Mutating a minibinder against a mycobacterial sensor domain

The target was a sensor domain-containing protein from Mycobacterium, possibly a single domain of it.

Target sequence: MRRIANDEELTARAGADLRRPPPGDVKAPGPCRAVGISDLTFVGGWSTFRSAGYSRVSDDIAPSGIAPFGSVSQAVAVYPNWHAAHQALDQLESLLTACLALNDPKYAFSLDHHDSPTLRIAAQGWMHLYRVQNSVMISVGVVGVEPTERIATAVLQTVTDRIE

Starting binder: MIFFFFFLSLRLLLKLLKNKKIYKFIAEELGISSKPEVRIVEDEEEKEKYIKEMEKKGWEFVASLEVTFKLKGEERKAIIVFMEKKEDEEE

A model of the two together, with the target as the first chain:
Amino acid sequence: MRRIANDEELTARAGADLRRPPPGDVKAPGPCRAVGISDLTFVGGWSTFRSAGYSRVSDDIAPSGIAPFGSVSQAVAVYPNWHAAHQALDQLESLLTACLALNDPKYAFSLDHHDSPTLRIAAQGWMHLYRVQNSVMISVGVVGVEPTERIATAVLQTVTDRIE
Amino acid sequence: MIFFFFFLSLRLLLKLLKNKKIYKFIAEELGISSKPEVRIVEDEEEKEKYIKEMEKKGWEFVASLEVTFKLKGEERKAIIVFMEKKEDEEE
């Protein structure tokens, strides 16, 4: 492990509290912009949206020349009813499927259902989970933090438990 | 795919404390309207007070970003609050 020679160690953590889905990766090929949390991930029709995210950057030398990065994010969107929320999840799955069909190397991820009500996408080092609980569509994303699936599943369960 | 904005913005947020042009860039990345009102506060109590005061004036809370960092062994926090004019005055 390398110590910083300065008088101080610079370590930073960032948090976010969002009341609207952001645009996301605007340079993504069409449907691929739905990956993660964006205004394409959560199709319109919701009345309330909230997202919270936390990230950190390590100050150590990274083998790739890029600082190690870790992030956990969560979002919920409240729809008028269960049917509307489920339609939103179906639309998301359609977009993610269309993204995979493009075969863009930046968006090479696996797509499947986890325990049937949960849509899962994953690649090396990251995972997003999406599900519907009552009238709420939930998104959880984990990037650069191991064990990725365990953390994502735990966060998803915590968010789900708060919706009754 | 994570919030790419957070990774780059963490470095930008450390510099943001000195440069207001970056606030508008961040607002655009968050999908906030062209005329956000931005305020930096130091804790949740100040954040809540500011949001309530601005809501009384017709503004809506749309986002906040919190940066926690260490300088000289001391942990510091900055919360950047983005408000948007809710109703339409004249365009």
């Amino acid at each position: 492990m390398r110590r910083i020679a300065n008088d101080e160690e610079l370590t930073a953590r960032a948090g976010a509290d969002l009341r609207r889905p952001p645009p996301g990766d605007v340079k993504a090929p069409g449907p691929c912009r739905a990956v993660g949390i964006s205004d394409l991930t959560f199709v319109g029709g919701w009345s309330t949206f909230r997202s919270a995210g936390y990230s950190r950057v390590s100050d150590d030398i990274a083998p790739s020349g890029i600082a190690p990065f870790g992030s956990v994010s969560q979002a919920v969107a409240v729809y008028p009813n269960w049917h509307a929320a489920h339609q939103a999840l179906d639309q998301l799955e359609s977009l993610l499927t269309a993204c995979l069909a493009l075969n863009d190397p930046k968006y090479a991820f696996s797509l499947d259902h986890h325990d049937s009500p949960t849509l899962r996408i994953a690649a090396q080092g990251w995972m997003h989970l999406y599900r519907v609980q009552n009238s709420v569509m939930i998104s959880v994303g984990v990037v650069g933090v191991e064990p990725t699936e365990r953390i994502a599943t735990a966060v998803l369960q915590t968010v789900t438990d708060r919706i009754e | 795919m994570i919030f790419f904005f957070f990774f780059l913005s963490l470095r930008l947020l450390l510099k943001l404390l000195k440069n207001k042009k970056i606030y508008k860039f961040i607002a655009e990345e968050l999908g906030i309207s062209s005329k956000p009102e931005v305020r930096i506060v130091e804790d949740e109590e100040e954040k809540e007070k500011y949001i309530k005061e601005m809501e009384k004036k017709g503004w809506e809370f749309v986002a906040s970003l919190e940066v926690t960092f260490k300088l000289k062994g001391e942990e510091r926090k900055a919360i950047i609050v983005f408000m948007e004019k809710k109703e339409d005055e004249e365009e």

All structures and effects on binding described here were computed by a model, not measured.

The first round made F61Y/E84Q, and the starting design was predicted to remain by far the better binder. Its Phe61 had rested against target Asp17 and Arg19, and its Glu84 had formed a salt bridge with target Arg20. The variant could not be placed reliably on the target. Losing the charge pair is a plausible cause, though the added hydroxyl may also have mattered.

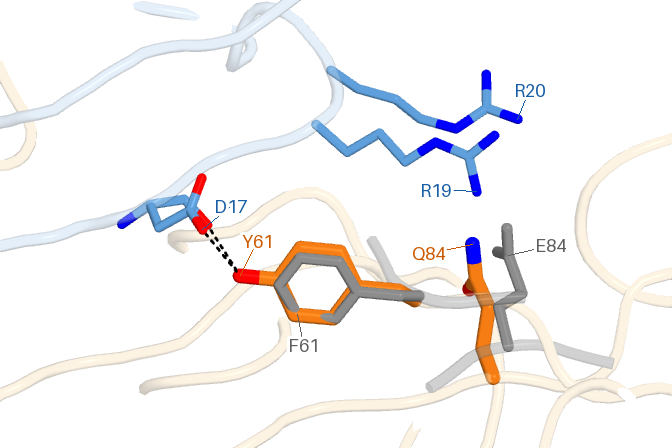
F61Y/E84Q beside target Asp17, Arg19 and Arg20, with old side chains gray, new ones orange and target residues blue. Each close-up shows one of several predicted models, with close polar atoms joined by dashes; the discussion ignores those that don't recur across predictions.

Next came R11K/E29A/E66T, and the computed verdict was an improved binder. In the binder's second strand, Thr66 kept the backbone hydrogen bond to target Gly15. In the helices, position 11 lost a faint contact with target Leu10, and position 29 still grazed target Pro22 and Pro23. Threonine's preference for strands may have helped, but the pose shifted and these contacts do not explain the gain. This became the running best.

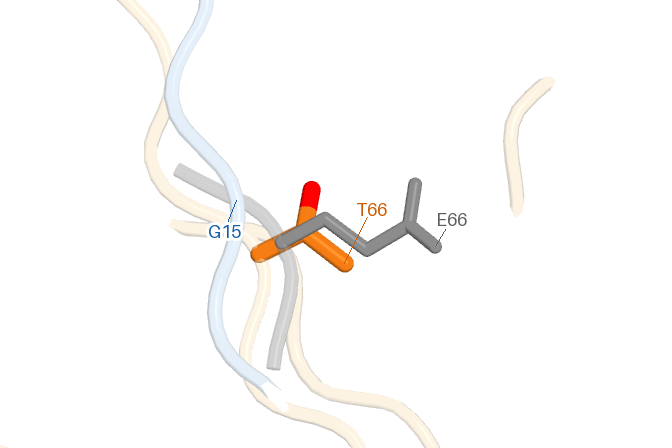
E66T beside target Gly15.

Once M1L/I2L was made, the modelled interaction stayed about as strong as in the running best. Neither of these N-terminal residues had a stable contact beforehand. In a shifted pose, Leu1 brushed target Ser73 and Val143 and Leu2 brushed target Ser55, while binder Val62 stopped packing against target Arg20. The pair was not kept.

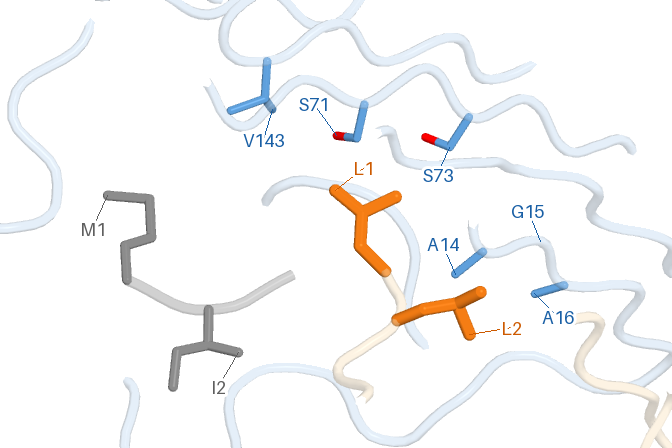
M1L/I2L near target Ala16, Ser73 and Val143, with the old binder superimposed on the new pose.

For I32V/L65E, the prediction was much weaker binding than the running best. Binder Ile32, in a loop, had no consistent partner, whereas Leu65 in the second strand lay against target Ala16. No dependable pose emerged. A carboxylate would be poorly accommodated against an alanine methyl group, which makes L65E the likelier culprit, although it was not tested alone.

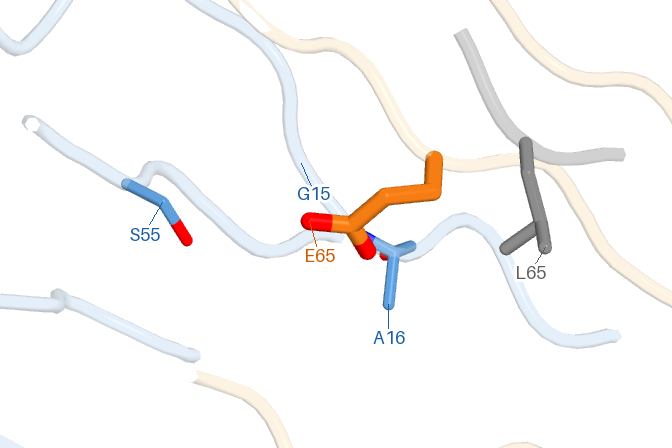
L65E with target Gly15, Ala16 and Ser55.

With F6N/F61P/T66P, the running best was expected to stay far ahead. Binder Phe6 had contacted target Phe69, Phe61 had covered target Asp17 and Arg19, and Thr66 had paired with the backbone of target Gly15. The model found no convincing placement for the variant. Proline lacks an amide hydrogen and fits strands badly, so two of them could well have disrupted the pairing, quite apart from the loss of two aromatic rings.

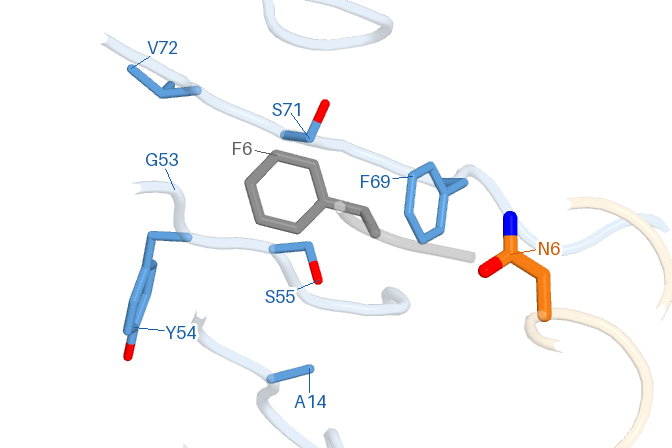
F6N among target Gly53, Tyr54, Ser55 and Phe69.

The F5I/A63G/S64T variant was judged a severely impaired binder in the calculation, with no trustworthy pose. Binder Phe5 had only skimmed target Ala16, and Ala63 target Asp17 and Leu18, while Ser64 had made a backbone hydrogen bond to target Asp17. A flexible glycine next to that bond may have loosened the strand, but the three effects cannot be separated.

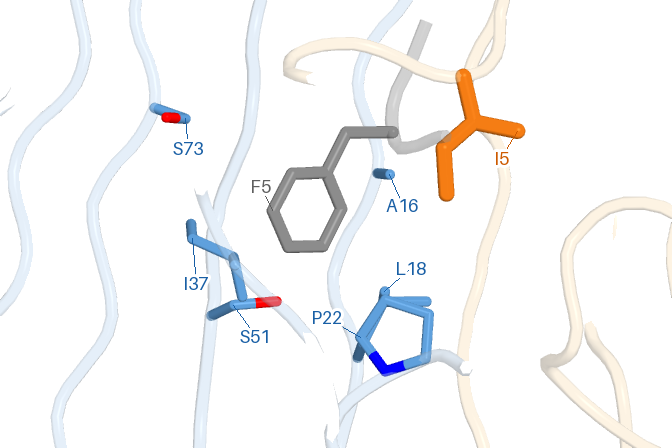
F5I near target Ala16, Leu18, Pro22 and Ile37.

After F3E/F6Y/A63L, the predicted interaction was badly undermined and the pose became uncertain. In the N-terminal loop, binder Phe3 had leaned on target Val35 and Phe6 on target Phe69, so a charge and a hydroxyl were introduced at nonpolar contacts. Leucine may also have been too bulky where Ala63 had lightly met target Asp17 and Leu18.

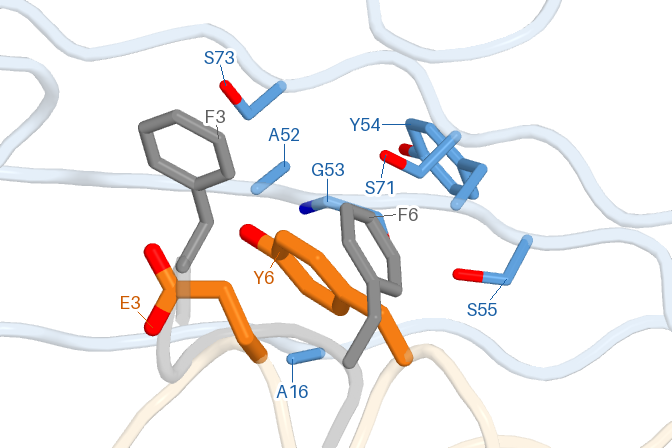
F6Y and F3E with target Ala16, Gly53, Tyr54 and Ser55.

For F5M/L30I/K47Y, the computed call was greatly weakened binding, again without a reliable pose. Binder Phe5 had made only glancing contact with target Ala16, as had Leu30 with target Leu18, Pro22 and Pro23. Lys47, in the third helix, had formed a salt bridge with target Asp17. Tyrosine cannot supply that charge, which is the most obvious possible explanation.

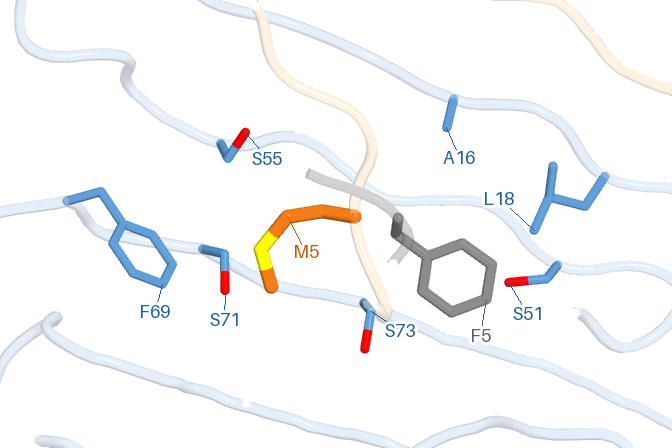
F5M among target Ala16, Leu18, Ser55 and Phe69.

With F6L/A29E/W59Y, the running best was predicted to be roughly matched. Binder position 6 lost its contact with target Phe69, position 29 still grazed target Pro22 and Pro23, and position 59 remained without a stable partner. As the pose moved, binder Leu30 met target Leu18, binder Phe69 met target Ala12, and binder Lys70 paired with the backbone of target Thr11, while Val62 lost its packing against target Arg20. Gains and losses seemingly cancelled, and nothing was carried forward.

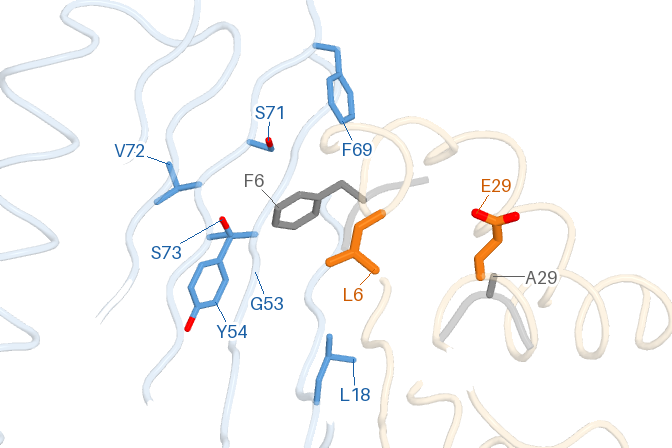
F6L and A29E with target Leu18, Gly53, Tyr54 and Phe69.

F5L/F6L/K35E came out as an approximately equivalent binder in the model. Position 5 gave up its slight contact with target Ala16, and Leu6 traded packing against target Phe69 for a loose approach to target Ala14, Gly15 and Gly53 through Ser55. Loop position 35 had no lasting contact either way. Neither ring appeared essential at this stage, and the running best stood.

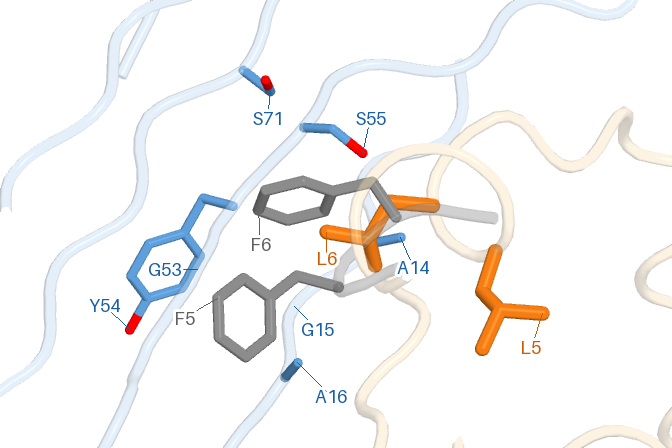
F6L and F5L near target Ala14, Gly15, Ala16 and Tyr54.

Once F61D/S64N was made, the modelled interaction weakened. Binder Asp61 replaced the ring's packing against target Asp17 and Arg19 with a salt bridge to that arginine, and Asn64 retained the backbone bond to target Asp17. However, the pose shifted and binder Lys47 lost its bridge to target Asp17. The new charge pair apparently did not repay those losses, perhaps because it put one aspartate near another.

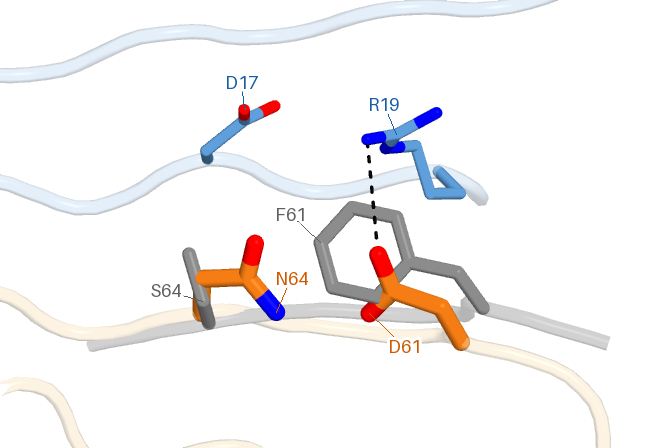
S64N and F61D beside target Asp17 and Arg19.

For L13W/V67L/F69Y, the prediction was stronger binding than the running best. In a shifted pose, two binder positions that had lacked stable contacts acquired them: Trp13 in the first helix settled against target Ala14, and Tyr69 in the second strand against target Ala12. Position 67 stayed marginal, brushing target Ala12 as well as Arg13. Small alanines plausibly leave room for broad rings to lie over the target strand. All three mutations were carried forward.

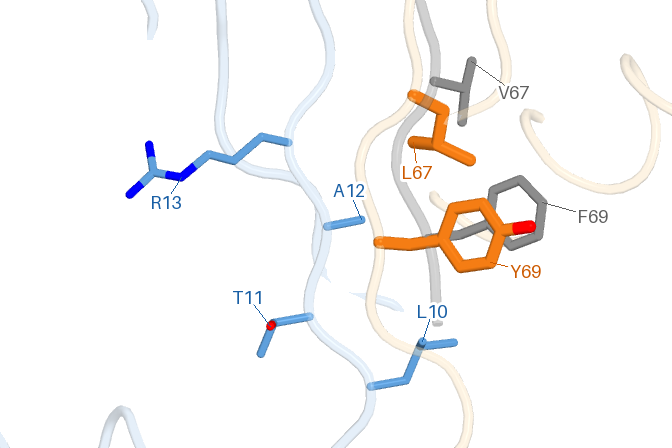
F69Y and V67L alongside target Leu10, Thr11, Ala12 and Arg13.

With F6L/F7S, that new running best was predicted to be outperformed. Binder Phe6 had by then been lying against target Gly53, Tyr54, Ser55 and Ser71. Leu6 instead spanned target Ala14, Gly15, Gly53 and Tyr54 and made a backbone hydrogen bond to target Ser55. Ser7 contacted target Phe69, as Phe7 had. Because F6L had appeared in two neutral rounds, the gain may have depended on Ser7 or on the altered pose. Both mutations were kept.

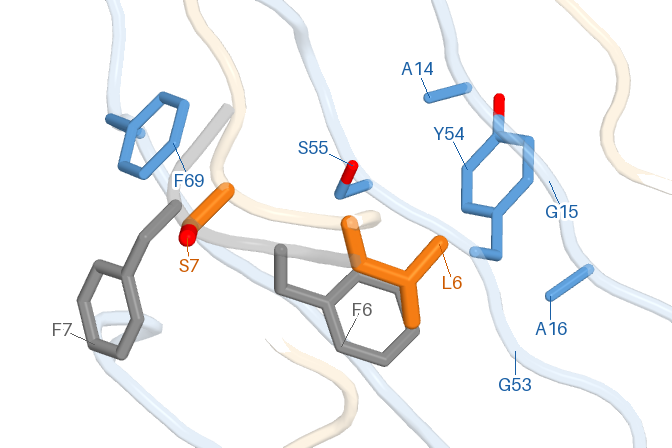
F6L/F7S with target Ala14, Gly15, Tyr54, Ser55 and Phe69.

For F5L/V62M/A63S, the computed verdict was a greatly impaired binder. Met62 preserved the backbone bond to target Arg19 and the packing against target Arg20, and Ser63 still met target Leu18. Leu5, however, lost the contacts Phe5 had developed with target Ala16 and Leu18. Binder Ile2 moved onto those residues from target Val143, while Phe3 left target Leu18 and Pro22 for that valine. F5L had been tolerated when Phe5 contributed little contact, so the ring may have gained importance, or a polar serine may have suited target Leu18 poorly.

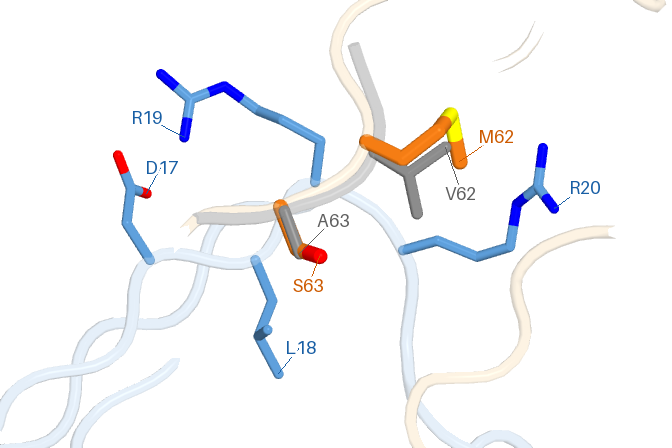
V62M and A63S beside target Asp17, Leu18, Arg19 and Arg20.

After L10M/A63G/K70S, the predicted interaction was weaker. Binder Leu10 had packed against target Val57 and Asp59 and paired with the backbone of target Ser58. Met10 retained only the aspartate contact and added target Ala12. Gly63 largely lost touch with target Leu18, and binder Ile2 and Phe3 lost packing too. Position 70 went from grazing target Glu9 to a backbone bond with target Thr11, and binder Ile32 and Phe3 found new partners, but evidently these gains did not compensate.

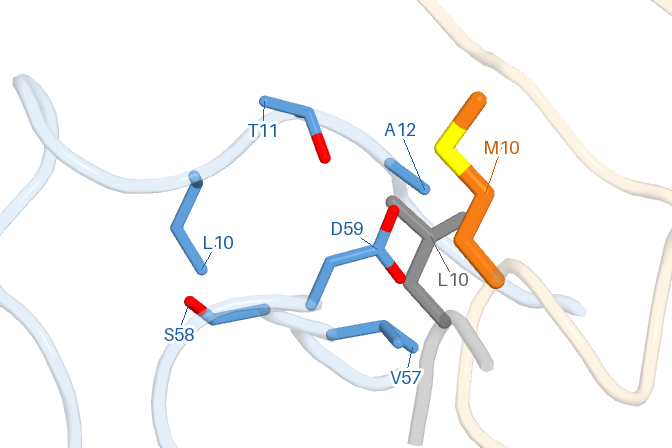
L10M near target Ala12, Val57, Ser58 and Asp59.

The best design overall came from the thirteenth round and carried F6L/F7S/R11K/L13W/E29A/E66T/V67L/F69Y. It was predicted to bind far better than the start, with a confidently modelled interface.

Final binder: MIFFFLSLSLKLWLKLLKNKKIYKFIAEALGISSKPEVRIVEDEEEKEKYIKEMEKKGWEFVASLTLTYKLKGEERKAIIVFMEKKEDEEE

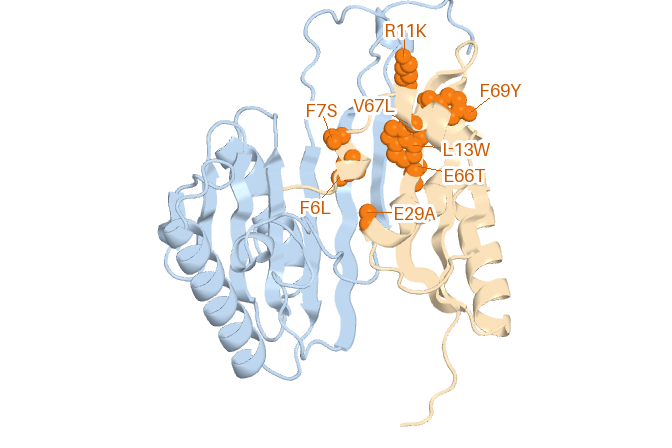
The whole final complex, with the target pale blue, the binder pale orange and side chains that differ from the start as orange spheres.

Taken together, the predictions favored a binder strand running along target Arg13 to Arg19, with binder positions 62, 64, 66 and 68 making the backbone hydrogen bonds. The preferred strand had threonine at 66 and nonpolar side chains nearby: Phe61 on target Arg19, a small Ala63 on target Leu18, and Leu65 on target Ala16. Complementary charges surrounded it, with binder Lys47 facing target Asp17, Glu60 and Glu84 facing target Arg20, and Glu75 facing target Arg13.

The predictions also favored a largely hydrophobic N-terminal segment, with binder Phe3 and Phe5 around target Leu18, Leu6 over target Gly15 and Gly53, Leu10 on target Val57, and Trp13 on target Ala14 and Val57. Serine sufficed at position 7. Binder Tyr69 arrived in an improving round, but its packing was not among the final contacts.

Disfavored variants put proline or acidic replacements for hydrophobic residues into the pairing strand, removed the charge at 47 or 84, or replaced Ala63 with glycine, serine or leucine. Every round changed several residues, so these preferences remain inferences about individual positions.